# Nanobody design against a putative 3-methyladenine DNA glycosylase

The target was a putative 3-methyladenine DNA glycosylase from Pseudobdellovibrionaceae, possibly one domain of a longer protein. The site combined a helix near the N-terminus with strands and loops, mostly from the C-terminal part of the chain. The binder was a 118-residue nanobody, numbered sequentially rather than by an antibody scheme.

Target sequence: MGRVLPMSFYRRRTVQVAQELLGHVLIHELRPGHCVAGRIVETEAYLGNEDPACHSYNNRRTERTEVMYRAGGFSYVYFIYGMYFCFNVVTEKKDKAEAVLIRALEPLEGIDKMKKLRRTQNEKILCAGPGRLCQALGIDRGLNGLPLHQPPLWIEEGIAAPQIVAGERIGIAQPEARSWPLRFCLKDSPYVSRRVWGPA

Starting design: QVQLVEYGGGSVQAGGYLRLSCVASGSTSSIDIMGWYRQAPGKERELVASIFIAGATYYADSVKGRFTISRDNAKNTVYLQMNSLKPEDTAVYYCAAGDGSSISPDYWGQGTQVTVSS

This is the structural model for those sequences.
């Protein structure tokens, strides 16, 4: 178990946070002494006003996106109609509405609970996708807008200086959103939702 | 502002190799990501490879296993080692850079021609 990531970790450039979250451990304390946890293996950066794929594109500010305008370090959890919850980490300084989507985890703690919640015995798919990981960790709307340095939902240091590969963000309809590859994965992790083939 | 200058373009036979370099000058402390785009005649410009200051790398499917991107942060230089070149790799290659605040490059080089003969 490593050090809990301070709020200042998230108050940096979103692309940097997206990469540096990889290898760290997301923890949800379901109740005292009962945790589910996974290592972050896949993230995506959403760059706010300039990013057509981001909820805050063109400075969109609604009740739903209001949490994105806080200083970095808060959860942003929302439901995609007819699908599933997504868990994001708010980044940057106050009023710069950017976030990192957590797309996949390697299950580490509370795996039997995750298997029950996901109704599968296959550990590789427990947390391999944004909806899957939220279901496995019991993350829903009640965990929106929480500071990520304290219970019940926080991130601890994990693997130091991991090797990272980049790829295109998944499910993006806008062609211009493919200019920089803003999806990041731990190299060679079997727990990612979609593989990024590494160099040579 | 940032200026990008490419070096190392030229002509080679299929199966050959070239190494491109791109030197950044000016206000370079803000650069987070550098990469290489290419544009063949009649085609749209496409991202070939990129590298982030934290070390993440990206390769287009068409060049994976053949091309390697690297950077020397002390020299503000990014390299593209191009092995096993094919005629389909013929294009103008552009260096690009950004500070990570936008989904698109902020700065572009003038481009260097790479020609691969069959």
């Amino acid at each position: 178990m490593g050090r809990v990531l301070p709020m200042s970790f998230y108050r940096r450039r979103t692309v940097q946070v997206a990469q540096e979250l990889l290898g760290h451990v997301l923890i949800h304390e379901l109740r005292p002494g009962h945790c589910v946890a996974g290592r972050i293996v896949e993230t995506e950066a959403y760059l706010g006003n300039e990013d057509p794929a981001c909820h805050s594109y063109n400075n969109r500010r609604t009740e739903r996106t209001e949490v994105m305008y806080r200083a970095g370090g808060f959860s942003y959890v929302y439901f995609i109609y007819g699908m599933y919850f997504c868990f994001n980490v708010v980044t940057e300084k106050k009023d710069k509405a950017e976030a990192v989507l957590i797309r996949a985890l390697e299950p580490l703690e509370g795996i039997d609970k995750m298997k029950k919640l996901r109704r599968t015995q296959n550990e590789k798919i427990l947390c391999a996708g944004p909806g899957r990981l939220c279901q496995a960790l019991g993350i829903d709307r009640g965990l929106n807008g929480l500071p990520l340095h304290q219970p019940p939902l926080w991130i601890e240091e994990g693997i130091a200086a991991p090797q990272i590969v980049a790829g295109e963000r998944i499910g993006i309809a806008q062609p211009e959103a493919r200019s920089w590859p803003l999806r990041f994965c731990l190299k060679d992790s079997p727990y990612v939702s979609r593989r990024v083939w590494g160099p040579a | 502002q940032v200026q990008l200058v490419e070096y190392g373009g030229g002509s080679v036979q299929a199966g050959g190799y070239l190494r491109l370099s791109c030197v950044a000058s000016g206000s370079t402390s803000s650069i987070d990501i550098m990469g290489w785009y290419r544009q063949a005649p009649g085609k749209e410009r496409e991202l070939v490879a990129s590298i982030f200051i934290a070390g993440a790398t990206y390769y287009a499917d068409s060049v994976k296993g053949r091309f390697t991107i690297s950077r020397d942060n002390a020299k503000n230089t990014v390299y593209l080692q191009m092995n096993s070149l094919k005629p389909e790799d013929t294009a103008v290659y552009y260096c690009a850079a950004g500070d990570g605040s936008s989904i698109s490059p902020d700065y572009w080089g003038q481009g260097t021609q790479v020609t691969v003969s069959s």

All structures were modelled, and every statement about binding came from prediction rather than measurement. Each variant carried one replacement in the nanobody, made on the best design so far and compared with it.

## Around target Trp180

Variant Ile33→Val had lower predicted affinity than the starting design. This CDR1 isoleucine had packed against target Trp180, and the variant could not be placed on the target with confidence. Valine is also hydrophobic and branched but one carbon smaller, so it may have covered the indole ring less well.

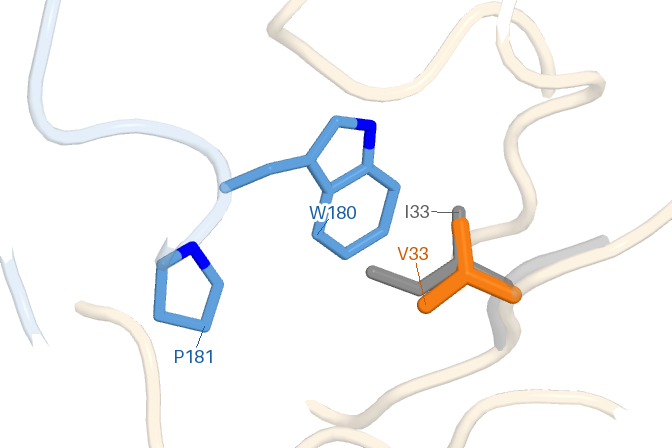
Ile33→Val laid onto the earlier design's pose, with the old side chain in gray, the new one in orange and target Trp180 and Pro181 in blue. Only one of the repeated predictions is pictured each time, with dashes for its possible hydrogen bonds; the text counts only contacts that most of the models share.

With Ile33→Gln applied, predicted binding was reduced, and the binding mode was again uncertain. Glutamine has the reach that valine lacks, but ends in a polar amide. Together, these results suggested that the contact with Trp180 needed both size and hydrophobicity, and Ile33 stayed.

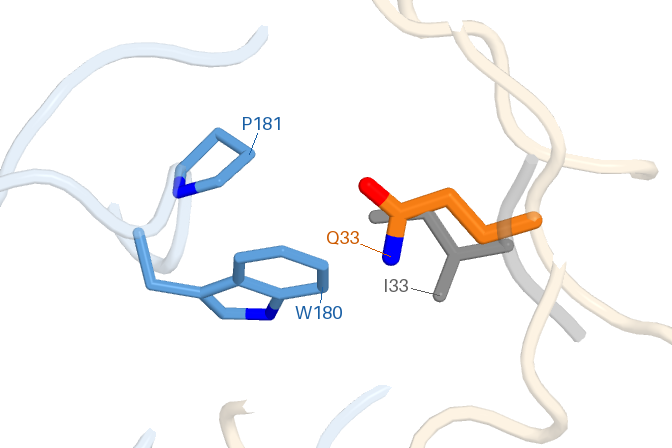
Ile33→Gln beside target Trp180 and Pro181.

Against the target, the Pro105→Met variant was predicted to perform far worse than the starting design. Pro105, in CDR3, had also rested on target Trp180, and no reliable complex emerged without it. Methionine is hydrophobic but long and flexible, whereas proline's compact ring restrains the backbone and may have helped shape the loop.

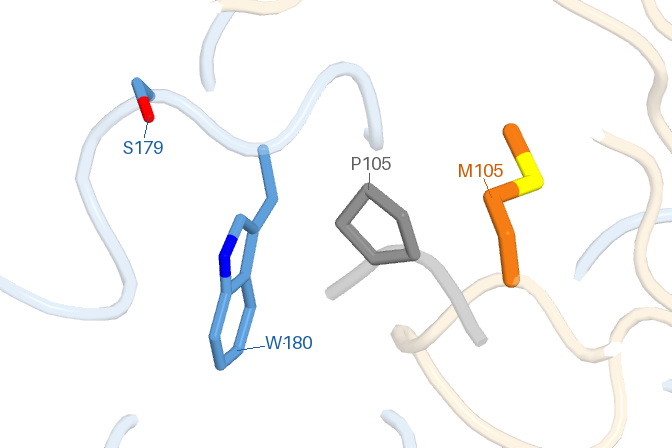
Pro105→Met beside target Ser179 and Trp180.

## The CDR2 contact patch

Variant Phe52→Asp had much lower predicted affinity. The CDR2 phenylalanine had lain against target Val15, Gln19, Pro181 and Phe184, bridging the helix and the C-terminal region. The variant's position was unresolved, but a short carboxylate would be expected to fill this largely nonpolar patch poorly and to be costly to bury.

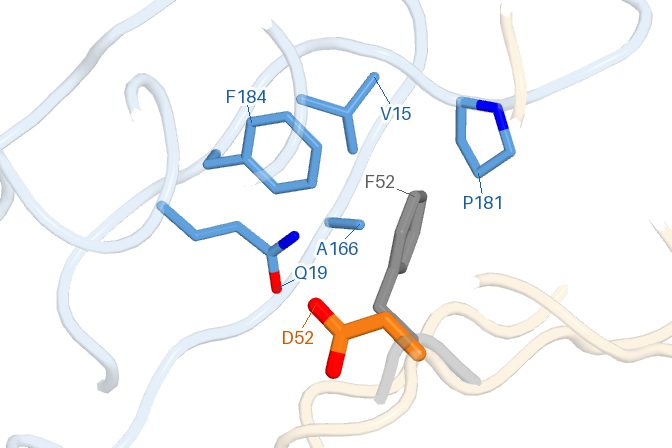
Phe52→Asp laid onto the earlier design's pose, among target Val15, Gln19, Ala166, Pro181 and Phe184.

## Along CDR3

With Ser104→Arg applied, predicted binding was greatly enhanced. The serine had formed a backbone hydrogen bond with target Trp180. Arginine preserved this and added a salt bridge to target Glu176, so its long, positive side chain probably reached a partner that serine could not use. Elsewhere, binder Tyr59 gained contact with target Trp197, while binder Ala56 stopped packing against target Gln19. This variant became the best design so far.

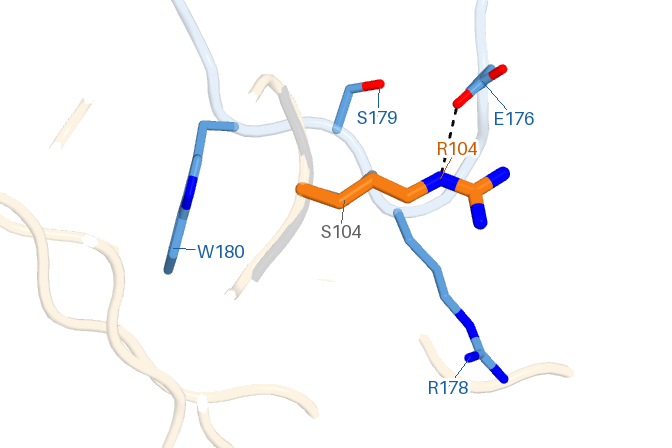
Ser104→Arg with target Glu176, Arg178, Ser179 and Trp180.

The Pro105→Tyr variant was predicted to perform far worse against the target than the Arg104 design. An aromatic ring can stack on tryptophan, but exchanging proline's contact with target Trp180 for tyrosine left no dependable pose. Like methionine, tyrosine added bulk and released the backbone, and either change could have been responsible.

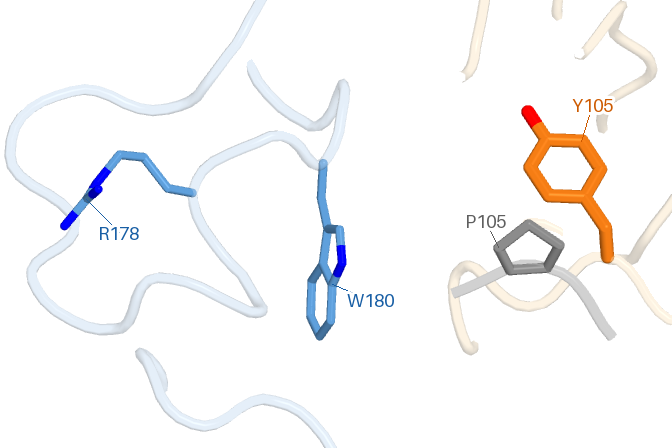
Pro105→Tyr beside target Arg178 and Trp180.

Variant Gly100→Leu had much lower computed affinity. The glycine had only grazed target Val15 and Leu47, hydrophobic neighbors that might seem to suit leucine. The variant had no trustworthy placement, however. There may have been too little room for a side chain, or the loop may have needed a backbone conformation that glycine adopts more easily.

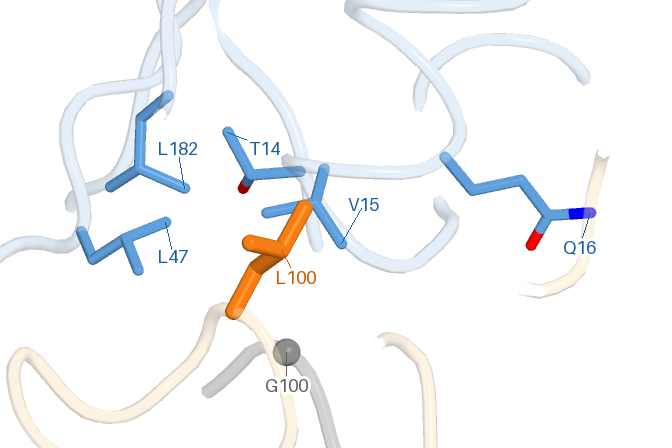
Gly100→Leu laid onto the earlier design's pose, near target Val15, Gln16, Leu47 and Leu182.

With Ala96→Thr applied, modelled binding was sharply reduced. Ala96, at the base of CDR3, had made only marginal contact with target Trp180, and the threonine variant did not dock convincingly. Its extra methyl and hydroxyl groups may have crowded the space around the tryptophan.

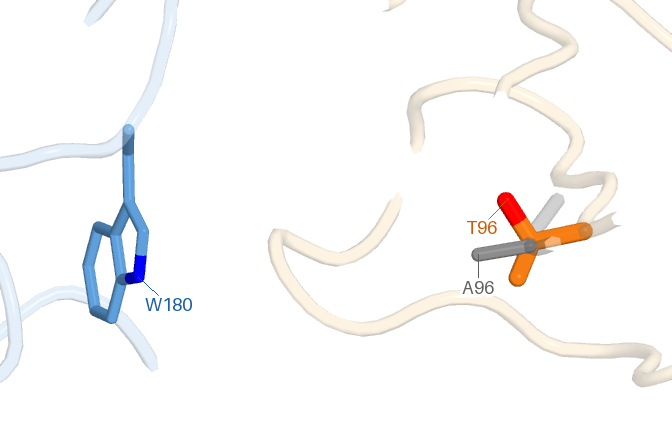
Ala96→Thr beside target Trp180.

## The CDR2 turn

Against the target, the Ala54→Pro variant was predicted to perform better than the best design so far. By this stage the alanine only brushed target Gln19, whereas proline packed against it. The ring offered more nonpolar surface and may also have steadied the turn. In CDR1, Asp32 gained packing and a salt bridge with target Arg13, plus a hydrogen bond to target Gln16, while binder Tyr59 lost contact with target Pro199. The benefit may therefore have extended beyond the turn itself. Pro54 was carried forward with Arg104.

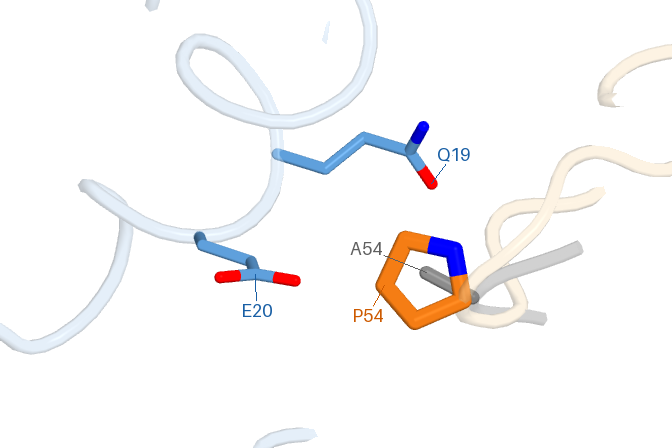
Ala54→Pro beside target Gln19 and Glu20.

## CDR3 and the neighbors of target Trp180

Variant Pro105→Trp had far lower predicted affinity than the design carrying Pro54 and Arg104. Proline's packing on target Trp180 again gave way to an uncertain complex. Aliphatic and aromatic replacements had now fared similarly, suggesting that proline's small size or rigidity mattered more than added hydrophobic area.

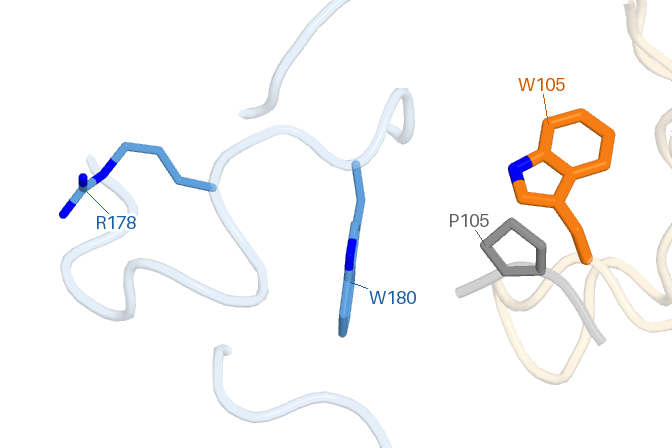
Pro105→Trp beside target Arg178 and Trp180.

With Gly35→Tyr applied, predicted binding was strongly reduced. This glycine, at the end of CDR1, had lain just within reach of target Trp180, and the variant yielded no credible arrangement. Having no side chain there probably left room for the target's indole, which a tyrosine would have obstructed.

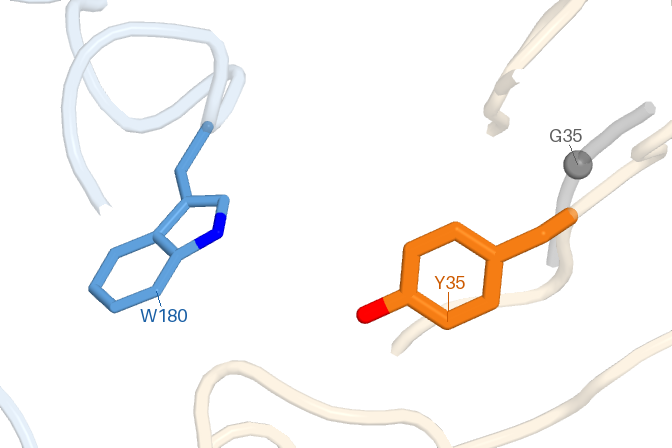
Gly35→Tyr beside target Trp180.

The Ser101→Ala variant performed far worse against the target in the prediction. The CDR3 serine had only light contact with target Leu47 and Glu50, yet removing its hydroxyl left the pose in doubt. The contacts did not explain so large an effect, although the hydroxyl may have supported the loop's own structure.

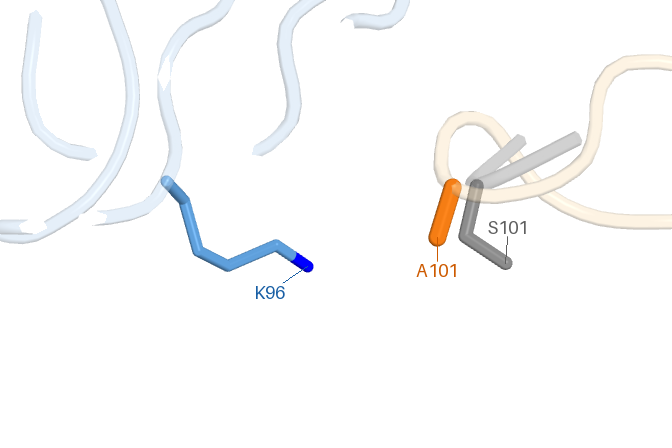
Ser101→Ala laid onto the earlier design's pose, with target Lys96.

Variant Arg104→Met had much lower predicted affinity and could not be positioned reliably. In the model of the best design so far, the arginine only skimmed target Glu176, Arg178, Ser179 and Trp180, without its earlier salt bridge. Even so, both short serine and long, neutral methionine did much worse than arginine, suggesting that positive charge near Glu176 mattered more than length alone.

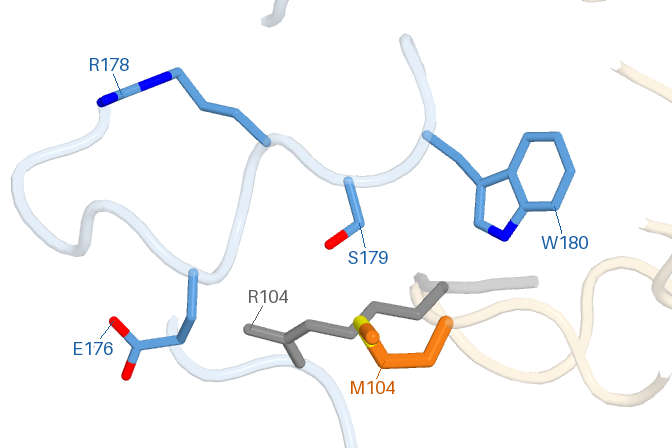
Arg104→Met with target Glu176, Arg178, Ser179 and Trp180.

## Facing the N-terminal helix and target Arg13

With Asp32→Gln applied, predicted binding was enhanced. The CDR1 aspartate had packed against target Arg13 and Gln16, forming a salt bridge with the former and a hydrogen bond with the latter. Glutamine gave up those bonds and packed against Arg13 and Val15, while binder Asp99 took over the salt bridge to Arg13.

Binder Phe52 also exchanged target Val15 for Leu182, and binder Tyr59 regained target Pro199. Binder Ser30 lost its backbone hydrogen bond to Arg13, and binder Ile103 lost contact with Leu182. A neutral residue may have suited position 32 because Asp99 could supply the charge, though the many shifts left the cause uncertain. Gln32 joined Pro54 and Arg104 in the best design so far.

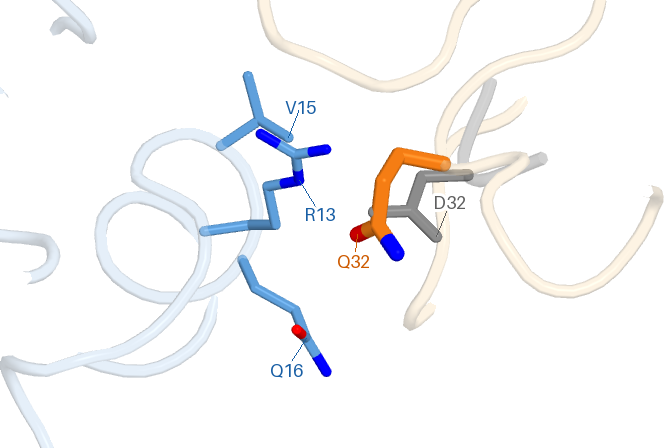
Asp32→Gln with target Arg13, Val15 and Gln16.

Against the target, the Ser101→Asp variant was predicted to perform far worse than the Gln32 design. Serine had been in loose contact with target Arg13, Leu47 and Glu50. Aspartate formed salt bridges with target Arg13 and Lys96, but also sat close to the negative charges of target Glu92 and Glu98. Framework Tyr37 lost its packing and hydrogen bond with target Arg178, and framework Arg45 was no longer near that like charge. Repulsion from the glutamates may have offset the new bridges, but the alanine result suggested that losing serine was itself costly.

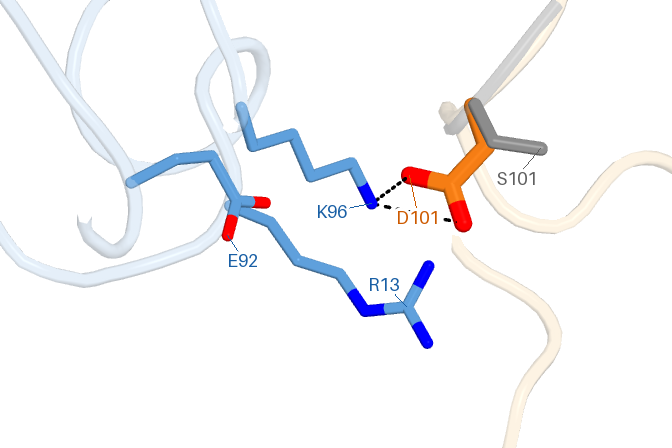
Ser101→Asp with target Arg13, Glu92 and Lys96.

Variant Phe52→Ile had lower predicted affinity than the best design so far. Phenylalanine had covered target Gln19, Ala166, Pro181, Leu182 and Phe184, while isoleucine reached only Gln19 and Phe184. Binder Ser30 regained its backbone hydrogen bond to target Arg13, and binder Gln32 bonded to target Gln16. However, the Asp99 salt bridge and the packing of binder Arg45 on target Arg178 were lost. Isoleucine cost less than aspartate had in the starting design, consistent with a hydrophobic patch best filled by a broad ring.

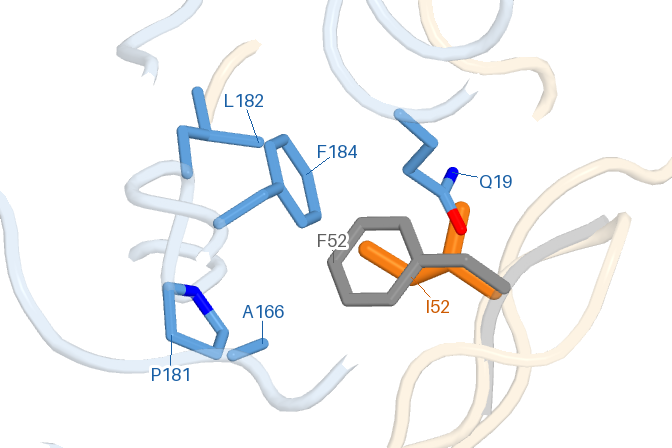
Phe52→Ile among target Gln19, Ala166, Pro181, Leu182 and Phe184.

## The complete interface

The best design overall carried Asp32→Gln, Ala54→Pro and Ser104→Arg. Its predicted binding was far better than that of the starting design, and its interface was modelled with confidence.

Final design: QVQLVEYGGGSVQAGGYLRLSCVASGSTSSIQIMGWYRQAPGKERELVASIFIPGATYYADSVKGRFTISRDNAKNTVYLQMNSLKPEDTAVYYCAAGDGSSIRPDYWGQGTQVTVSS

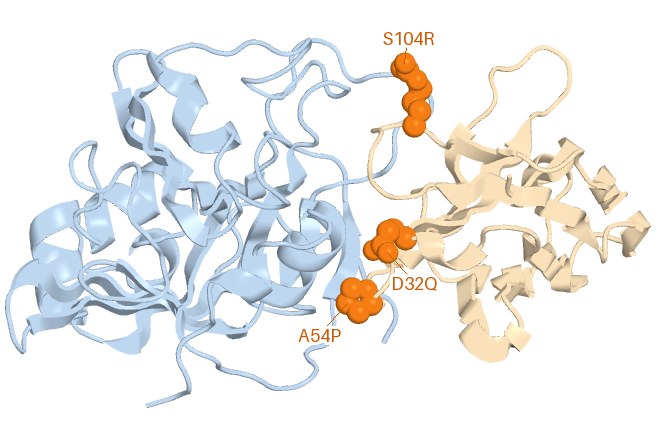
The final complex, with the target in pale blue, the binder in pale orange and the side chains that differ from the start as orange spheres.

The predictions favored a close fit around target Trp180, with hydrophobic Ile33 and compact Pro105 against the ring and small Gly35 and Ala96 nearby. Binder Tyr37 and Ser50 also packed there, and backbone hydrogen bonds joined binder Ile103 to Trp180 and binder Thr57 to target Ala166, although these positions were not varied. Beyond that, the models preferred aromatic Phe52 over target Pro181 and Phe184, Pro54 against target Gln19, positive Arg104 near target Glu176, and neutral Gln32 beside target Arg13, with Asp99 providing the salt bridge.

They disfavored added bulk at binder positions 35, 96, 100 and 105, smaller or polar side chains at 33 and 52, and loss of the charge at 104. They also favored keeping Ser101, where neither a simpler side chain nor new salt bridges made up for the serine.